# Editing a minibinder against a Wzt C-terminal domain protein

The starting design was an 88-residue minibinder, modelled with one of its strands paired to a strand of the target, a Wzt C-terminal domain-containing protein from unclassified Candidatus Omnitrophota. All structures and outcomes here were computed, and none was measured in an assay.

Target sequence: MNQPVPKANAMLVCDYVITEHGTKKKSLIGIFENIGTESFPFIHSALSVYIKLTDAMGSFKFRLELIHLSTQKLAGQGEIPSLVTLPSPLLSHELVFNLRGLRFSDPGDYEFRIYANDRIFGQKKFVVGLIRPENR

Starting design: MRSDAPLKTITASYDGYDPDLEGHSYDFTFTYRDGSTRVYEVGALDVDHGFRAFVEVVRIMSARAARRGESIDVDLAAARRALEAGAR

Structure prediction before any mutation:
Amino acid sequence: MNQPVPKANAMLVCDYVITEHGTKKKSLIGIFENIGTESFPFIHSALSVYIKLTDAMGSFKFRLELIHLSTQKLAGQGEIPSLVTLPSPLLSHELVFNLRGLRFSDPGDYEFRIYANDRIFGQKKFVVGLIRPENR
Amino acid sequence: MRSDAPLKTITASYDGYDPDLEGHSYDFTFTYRDGSTRVYEVGALDVDHGFRAFVEVVRIMSARAARRGESIDVDLAAARRALEAGAR
């Protein structure tokens, strides 16, 4: 029986995450589940992915992938540089991934996937769509 | 110690490079009318990214203050200069 993977209690995409010194409280600014663009390909300059997890004890390498679902192409990835040691499965932990320069070649459904030691433990759908600037 | 005093201003400064954020760390300091402060850390790719975050925080906090019949005094140009100076 392999080590249990963490449980993802929340997974949110936003523009910015800010963290108060001392208290470590986080504020998520500009939560969204889609991006509109006038053309493809386009580059989205930056976004953040916030994840709250529980049910984890031990040391984990966390990484995040963004996959275009219809083509299965990797559209982006992120990684926490250091191993994260979690002391108790009863405590929660927060991860923040700051992704930049995301190249979107195709419209459609995308999915963020979060991994602990290469085992998936959460996913979040994210949509990239075409906007029409004029309705003529 | 928490403050119940109204927010007076928000300022920005550069805290340094943070490898856990994979970028630059900026501090947004909230100063309340009783003199107390709270500091928030923000990771950003560059000054433009950090400044847009600062502007958005100011917009949110200004709207909250206005609903209470209050205002905050923020110098956006000074905040921009502080972020630029630190990120050189």
């Amino acid at each position: 029986m392999n080590q249990p993977v963490p449980k993802a209690n929340a997974m949110l995409v936003c523009d910015y995450v800010i963290t108060e010194h001392g208290t470590k409280k986080k504020s998520l600014i500009g939560i969204f589940e889609n991006i509109g663009t006038e053309s493809f390909p386009f580059i989205h300059s930056a976004l953040s992915v916030y994840i709250k997890l529980t049910d984890a004890m031990g040391s984990f390498k966390f990484r995040l992938e963004l996959i275009h679902l219809s083509t299965q192409k990797l559209a982006g990835q992120g990684e926490i540089p250091s191993l994260v040691t979690l002391p108790s499965p009863l405590l929660s932990h927060e991860l923040v991934f700051n992704l930049r320069g995301l190249r979107f070649s195709d419209p459609g459904d995308y999915e963020f996937r979060i991994y602990a030691n290469d085992r998936i433990f959460g996913q979040k759908k994210f949509v990239v769509g075409l906007i029409r600037p004029e309705n003529r | 110690m928490r403050s119940d005093a109204p927010l007076k201003t928000i300022t920005a400064s550069y805290d340094g490079y943070d490898p856990d954020l994979e970028g630059h760390s900026y501090d947004f300091t909230f100063t309340y009318r009783d003199g107390s402060t709270r500091v928030y850390e923000v990771g950003a790719l560059d000054v433009d990214h950090g400044f847009r975050a600062f502007v958005e925080v100011v917009r949110i906090m200004s709207a909250r203050a206005a609903r209470r019949g209050e205002s905050i005094d923020v110098d956006l140009a000074a905040a921009r200069r502080a972020l630029e100076a630190g990120a050189r």

The binder's third strand made backbone hydrogen bonds from Val39 to target His21 and from Glu41 to target Thr19, while Tyr40 and Val42 rested against target Ile18. The binder's first helix covered target Tyr16, and its loop residue Leu45 reached target Arg100.

Below, residues belong to the binder unless marked as the target's. Each trial was compared with the parent sequence, meaning the best design up to that point.

## 1. Positions 45 and 49

The first trial put aspartate in place of Leu45, which lay against target Arg100, and asparagine in place of His49, a helix residue touching target Tyr16 and Ala46. The variant scored below the parent sequence and could not be placed reliably on the target. Although aspartate can pair with arginine, losing the leucine and the histidine ring may have removed too much packing surface.

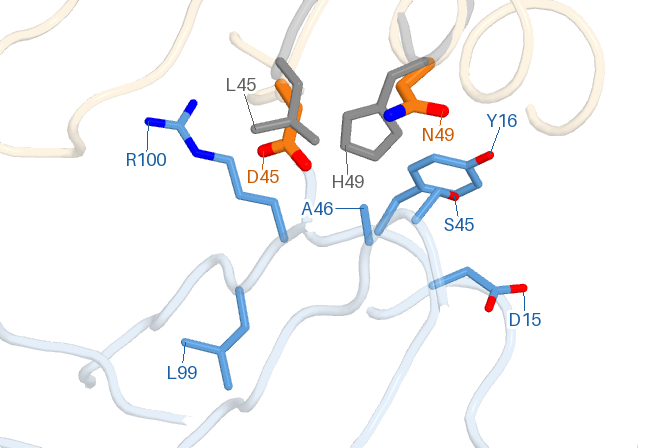
Asp45 and Asn49 are laid onto the parent's pose near target Tyr16, Ala46 and Arg100, with old side chains gray, new ones orange and target residues blue. Throughout, dashed lines are the polar contacts of just the one model drawn; only those that persist from model to model count as bonds in the text.

## 2. Positions 27 and 53

Proline went in place of Asp27, which hydrogen-bonded to target His21 from the second strand, and glycine in place of Ala53, a helix residue against target Tyr16. The result was a poorer predicted binder with an uncertain pose. Proline tends to disrupt strands and glycine to loosen helices, so either could have unsettled the fold.

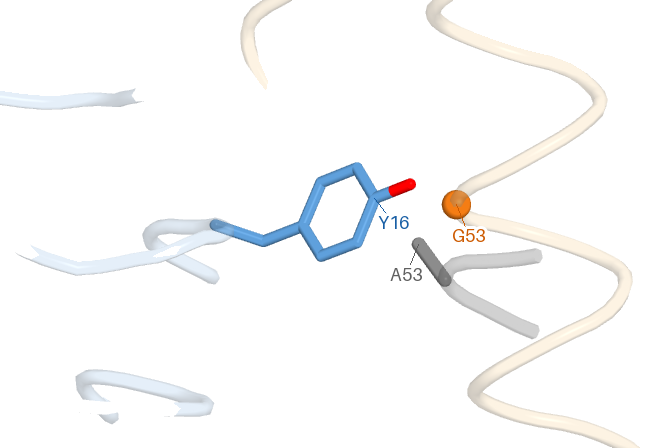
Glycine in place of Ala53 is shown beside target Tyr16.

## 3. Positions 39 and 53

Asparagine in place of Val39, the strand partner of target His21, came with phenylalanine in place of Ala53, next to target Tyr16. Together they were predicted to be harmful, and no dependable complex emerged. Asparagine suits strands less well than valine, and phenylalanine may have crowded the target's ring.

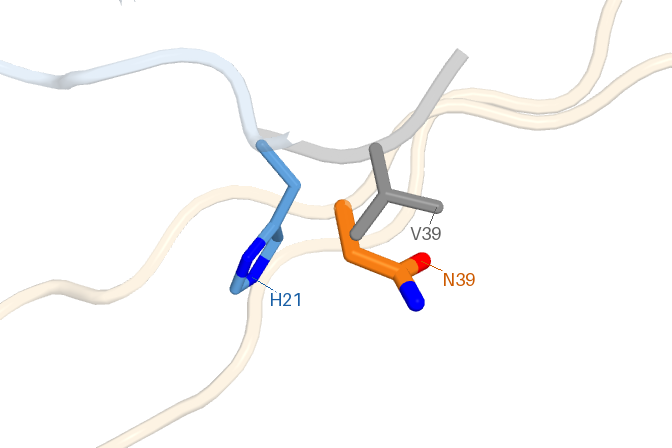
Asparagine in place of Val39 is shown beside target His21.

## 4. Positions 41 and 53

This trial put alanine in place of Glu41, whose backbone bonded to target Thr19, and methionine in place of Ala53, against target Tyr16. It scored below the parent sequence, with no trustworthy placement. Alanine can make the same backbone bond, so methionine's bulk was a plausible cause, though the glutamate side chain may also have mattered.

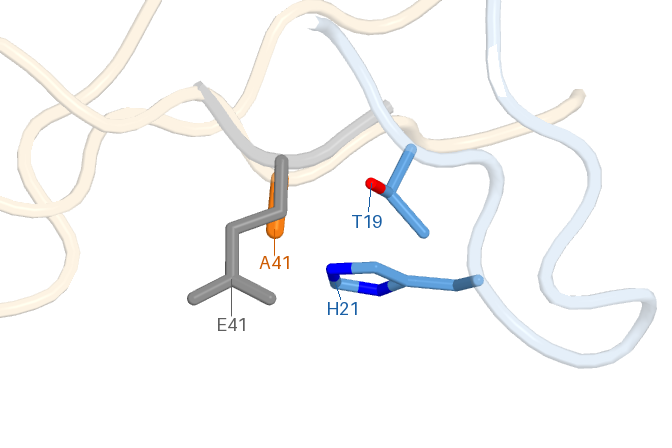
Alanine in place of Glu41 is laid onto the parent's pose near target Thr19 and His21.

## 5. Positions 22 and 59

Glycine went in place of Glu22, a second-strand residue grazing target Glu79 and Pro81, and glutamate in place of Arg59, a helix residue without a consistent target contact. The pair was predicted to be harmful and left the pose unresolved. The old contacts did not explain this loss.

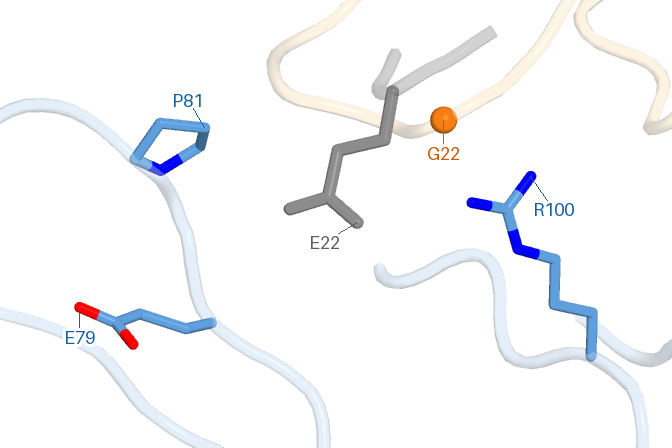
Glycine in place of Glu22 is laid onto the parent's pose near target Glu79, Pro81 and Arg100.

## 6. Positions 23 and 40

Glutamine in place of Gly23, which made no lasting contact from the second strand, accompanied phenylalanine in place of Tyr40, which lay across target Ile18, Thr19 and Glu20. The variant scored above the parent sequence, and both edits were carried forward.

Phe40 kept the tyrosine's contacts, while Gln23 formed a hydrogen bond to target Asn98. That asparagine also gained a bond to the Gly43 backbone and contact with His49, and Leu21 settled against target Ile80. Glutamine's amide, able to donate and accept hydrogen bonds, plausibly helped anchor this region, but neither edit was tested alone.

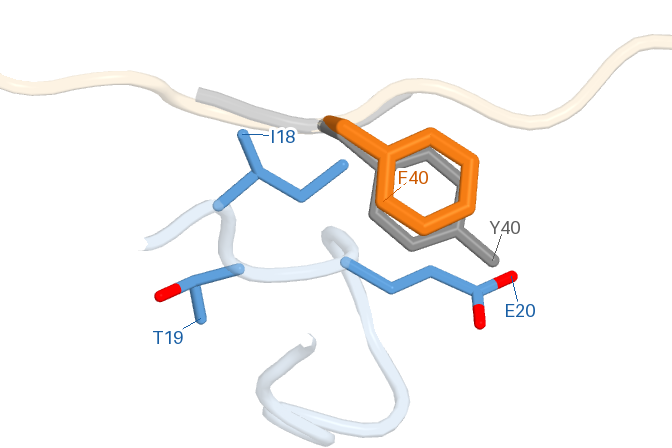
Phenylalanine in place of Tyr40 is shown with target Ile18, Thr19 and Glu20.

## 7. Positions 20 and 40

Isoleucine went in place of Asp20, a loop residue hydrogen-bonded to target Ser82, and histidine in place of Phe40, over target Ile18, Thr19 and Glu20. This made a far poorer predicted binder, without a credible pose. Isoleucine's side chain cannot hydrogen-bond, and the more polar histidine may have covered target Ile18 less well.

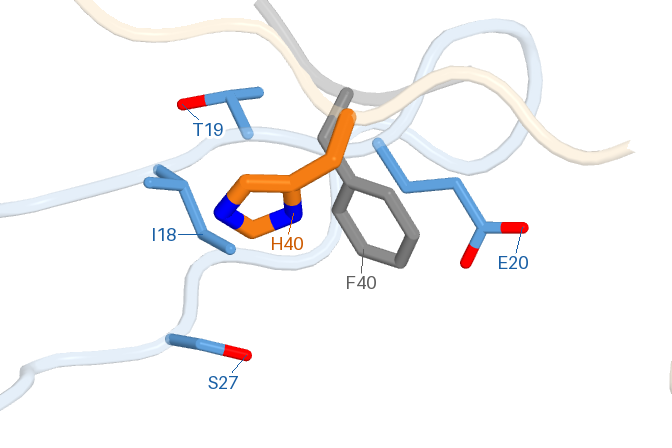
Histidine in place of Phe40 is laid onto the parent's pose near target Ile18, Thr19 and Glu20.

## 8. Positions 27 and 53

The edits were glutamate in place of Asp27, bonded to target His21, and arginine in place of Ala53, against target Tyr16. The variant scored far below the parent sequence, and its position on the target was uncertain. Arginine may have been too large for alanine's space, although the longer acid could also have disturbed the hydrogen bond.

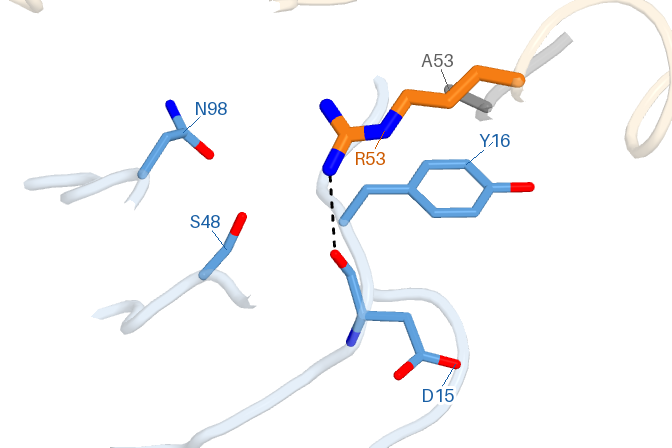
Arginine in place of Ala53 is shown with target Asp15, Tyr16, Ser48 and Asn98.

## 9. Positions 21 and 23

Glutamate went in place of both Leu21, a loop residue against target Ile80, and Gln23, bonded to target Asn98. These edits were predicted to be harmful. Glu23 kept the hydrogen bond, but Glu21 left target Ile80 and only brushed target Pro81. A charged side chain probably suited that nonpolar patch poorly, though either new charge could have contributed.

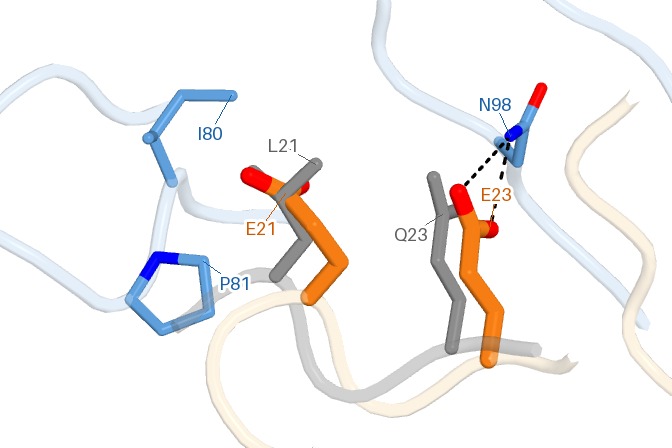
Glutamates in place of Leu21 and Gln23 are shown with target Ile80, Pro81 and Asn98.

## 10. Positions 39 and 52

Leucine in place of Val39, paired with target His21, came with isoleucine in place of Arg52, a helix residue skimming target Tyr16 and Ser45. A much poorer predicted binder resulted. Leu39 kept valine's contacts, while Ile52 had no consistent partner. Such small contact changes did not account for so large a drop.

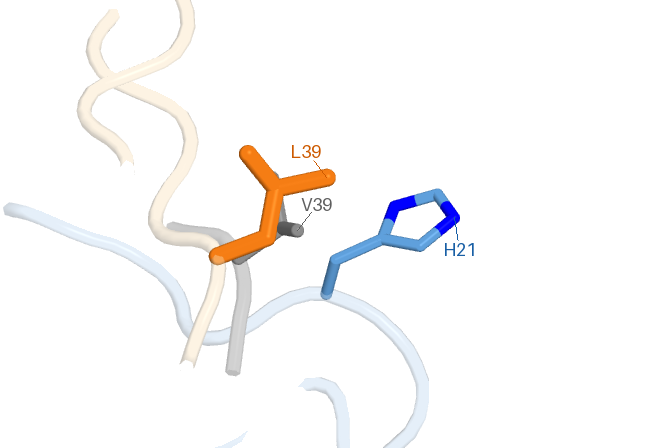
Leucine in place of Val39 is shown beside target His21.

## 11. Positions 45 and 52

Methionine went in place of Leu45, which now lay along target Asn98, Leu99 and Arg100, and valine in place of Arg52, lightly touching target Tyr16 and Ser45. The combination was predicted to be very harmful.

Met45 met target Ala46 and Arg100, and Val52 only grazed target Tyr16. Leu21 also lost target Ile80, and His49 lost target Asn98. The flexible methionine may have seated the loop differently, but its effect could not be separated from the arginine's removal.

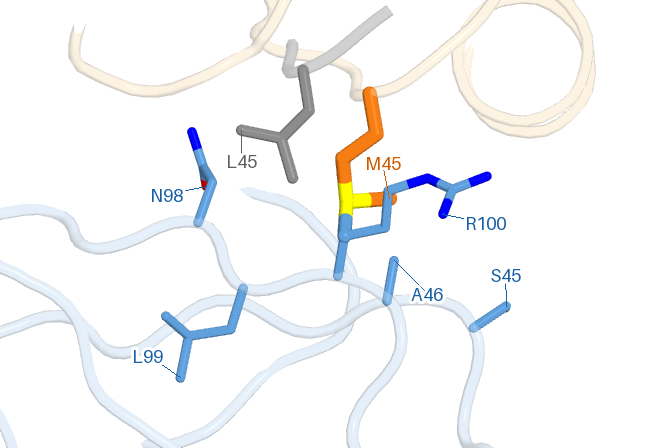
Methionine in place of Leu45 is shown with target Ala46, Asn98, Leu99 and Arg100.

## 12. Positions 21 and 41

This trial put threonine in place of Leu21, against target Ile80, and arginine in place of Glu41, the backbone partner of target Thr19. It scored far below the parent sequence and gave no reliable complex. Threonine's smaller nonpolar surface or the reversed charge on the pairing strand could have been responsible.

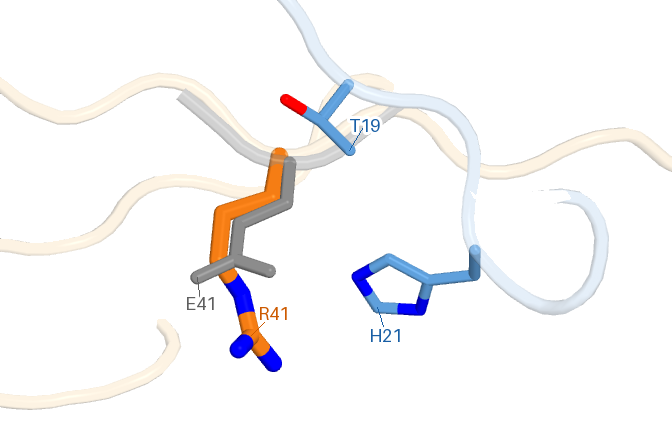
Arginine in place of Glu41 is shown with target Thr19 and His21.

## 13. Positions 39 and 40

Threonine in place of Val39, beside target His21, accompanied tyrosine in place of Phe40, across target Ile18, Thr19 and Glu20. The variant was a poorer predicted binder. Both positions kept their contacts and Asp46 came to rest against target Arg100, so the contacts offered no clear explanation. Each edit added a hydroxyl, which can be costly to bury.

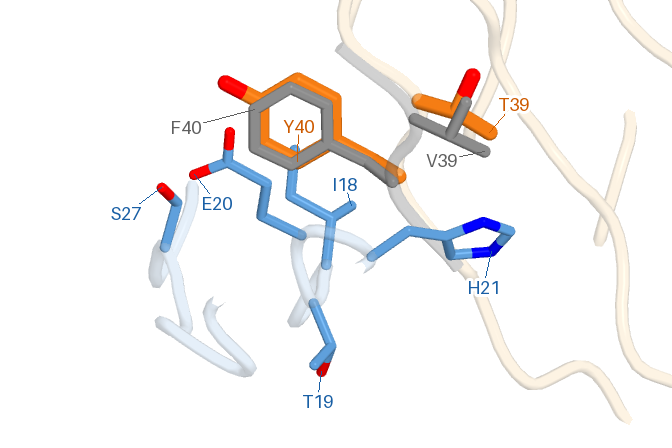
Threonine in place of Val39 and tyrosine in place of Phe40 are shown along target Ile18 to His21.

## 14. Positions 52 and 53

Asparagine went in place of Arg52, at the fringe of target Tyr16 and Ser45, and serine in place of Ala53, against the same tyrosine. The edits were predicted to be strongly harmful, and the pose was left in doubt. Both new residues favor helices less than the old ones, which may have weakened this part of the fold.

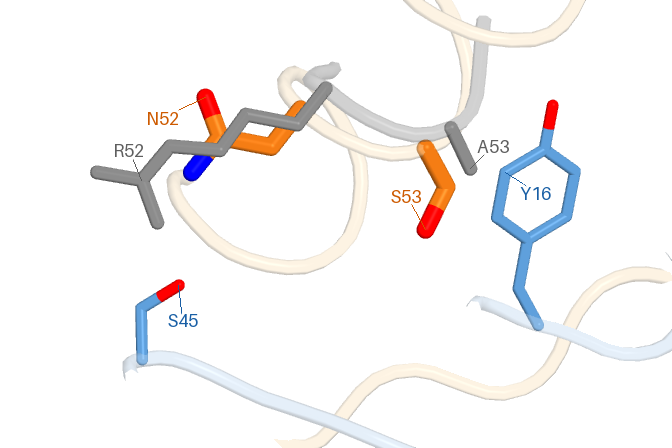
Asparagine in place of Arg52 and serine in place of Ala53 are shown with target Tyr16 and Ser45.

## 15. Positions 40 and 45

Tyrosine in place of Phe40, over target Ile18, Thr19 and Glu20, came with phenylalanine in place of Leu45, along target Asn98, Leu99 and Arg100. The variant scored far above the parent sequence, and both edits were carried forward.

Each ring kept its predecessor's partners. Asp20 and Leu21 settled against target Pro81, and Gln23 added packing with target Asn98. Meanwhile Leu21 left target Ile80, Glu22 left target Pro81, and Asp46 lost a salt bridge to target Arg100. The broad, rigid Phe45 ring may have fitted the target strand better than leucine. Tyr40 had appeared in a losing pair in trial 13, which pointed toward Phe45 without isolating it.

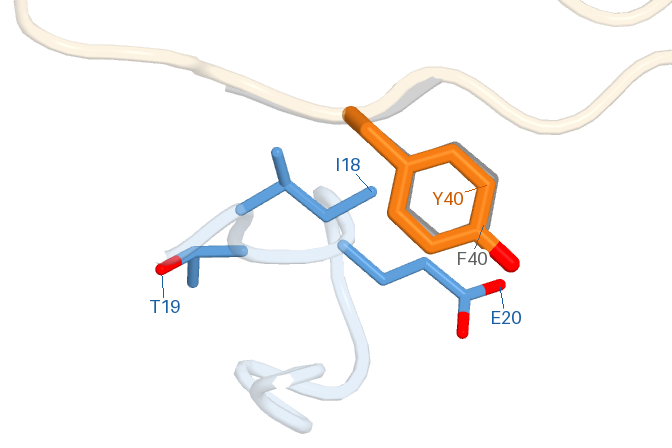
Tyrosine in place of Phe40 is shown with target Ile18, Thr19 and Glu20.

## 16. Positions 21 and 49

Valine went in place of Leu21, now against target Pro81, and tyrosine in place of His49, against target Tyr16 and Ala46. This gave a far poorer predicted binder. Tyr49 kept those partners and Glu41 gained contact with target His21, but Val21 scarcely reached target Pro81 and Asp20 lost it. Valine may have been too short, or the larger ring may have shifted the binder.

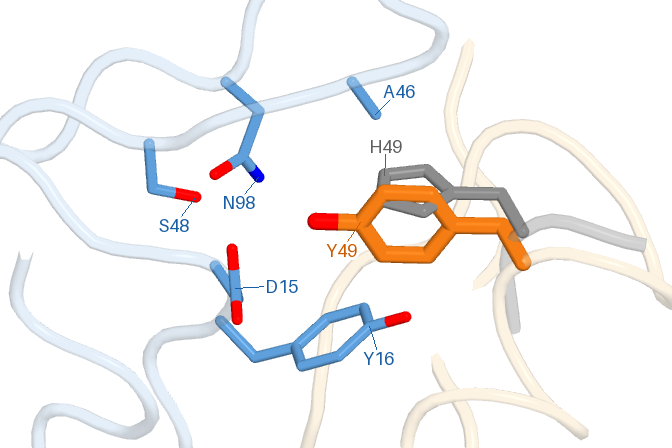
Tyrosine in place of His49 is shown with target Tyr16, Ala46 and Asn98.

## What the predictions favor

The best design came from trial 15. It was a far better predicted binder than the start, differing only by glutamine in place of Gly23 and phenylalanine in place of Leu45, and its interface was modelled with confidence.

Final design: MRSDAPLKTITASYDGYDPDLEQHSYDFTFTYRDGSTRVYEVGAFDVDHGFRAFVEVVRIMSARAARRGESIDVDLAAARRALEAGAR

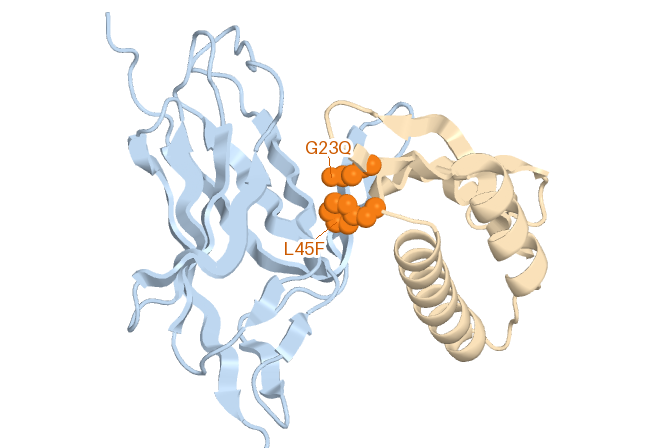
The whole final complex is shown with the target pale blue, the binder pale orange and the side chains that differ from the start as orange spheres.

Because edits came in pairs, preferences at single positions remain inferences. The predictions favor a strand paired with target Thr19 and His21, carrying Val39, Glu41 and tyrosine or phenylalanine at position 40, with Asp27 hydrogen-bonding alongside. Along target Asn98 to Arg100, they favor a neutral amide at position 23 together with an aromatic ring at 45, and near target Pro81, a nonpolar side chain of leucine's reach at 21. Around target Tyr16, they favor a helix bearing His49, a small Ala53 and Arg52, which hydrogen-bonded to target Ser45 in the final model.

The predictions argue against bulky or helix-weakening residues at position 53, replacing Val39, His49 or Arg52, shortening or charging Leu21, and putting proline or glycine into the second strand.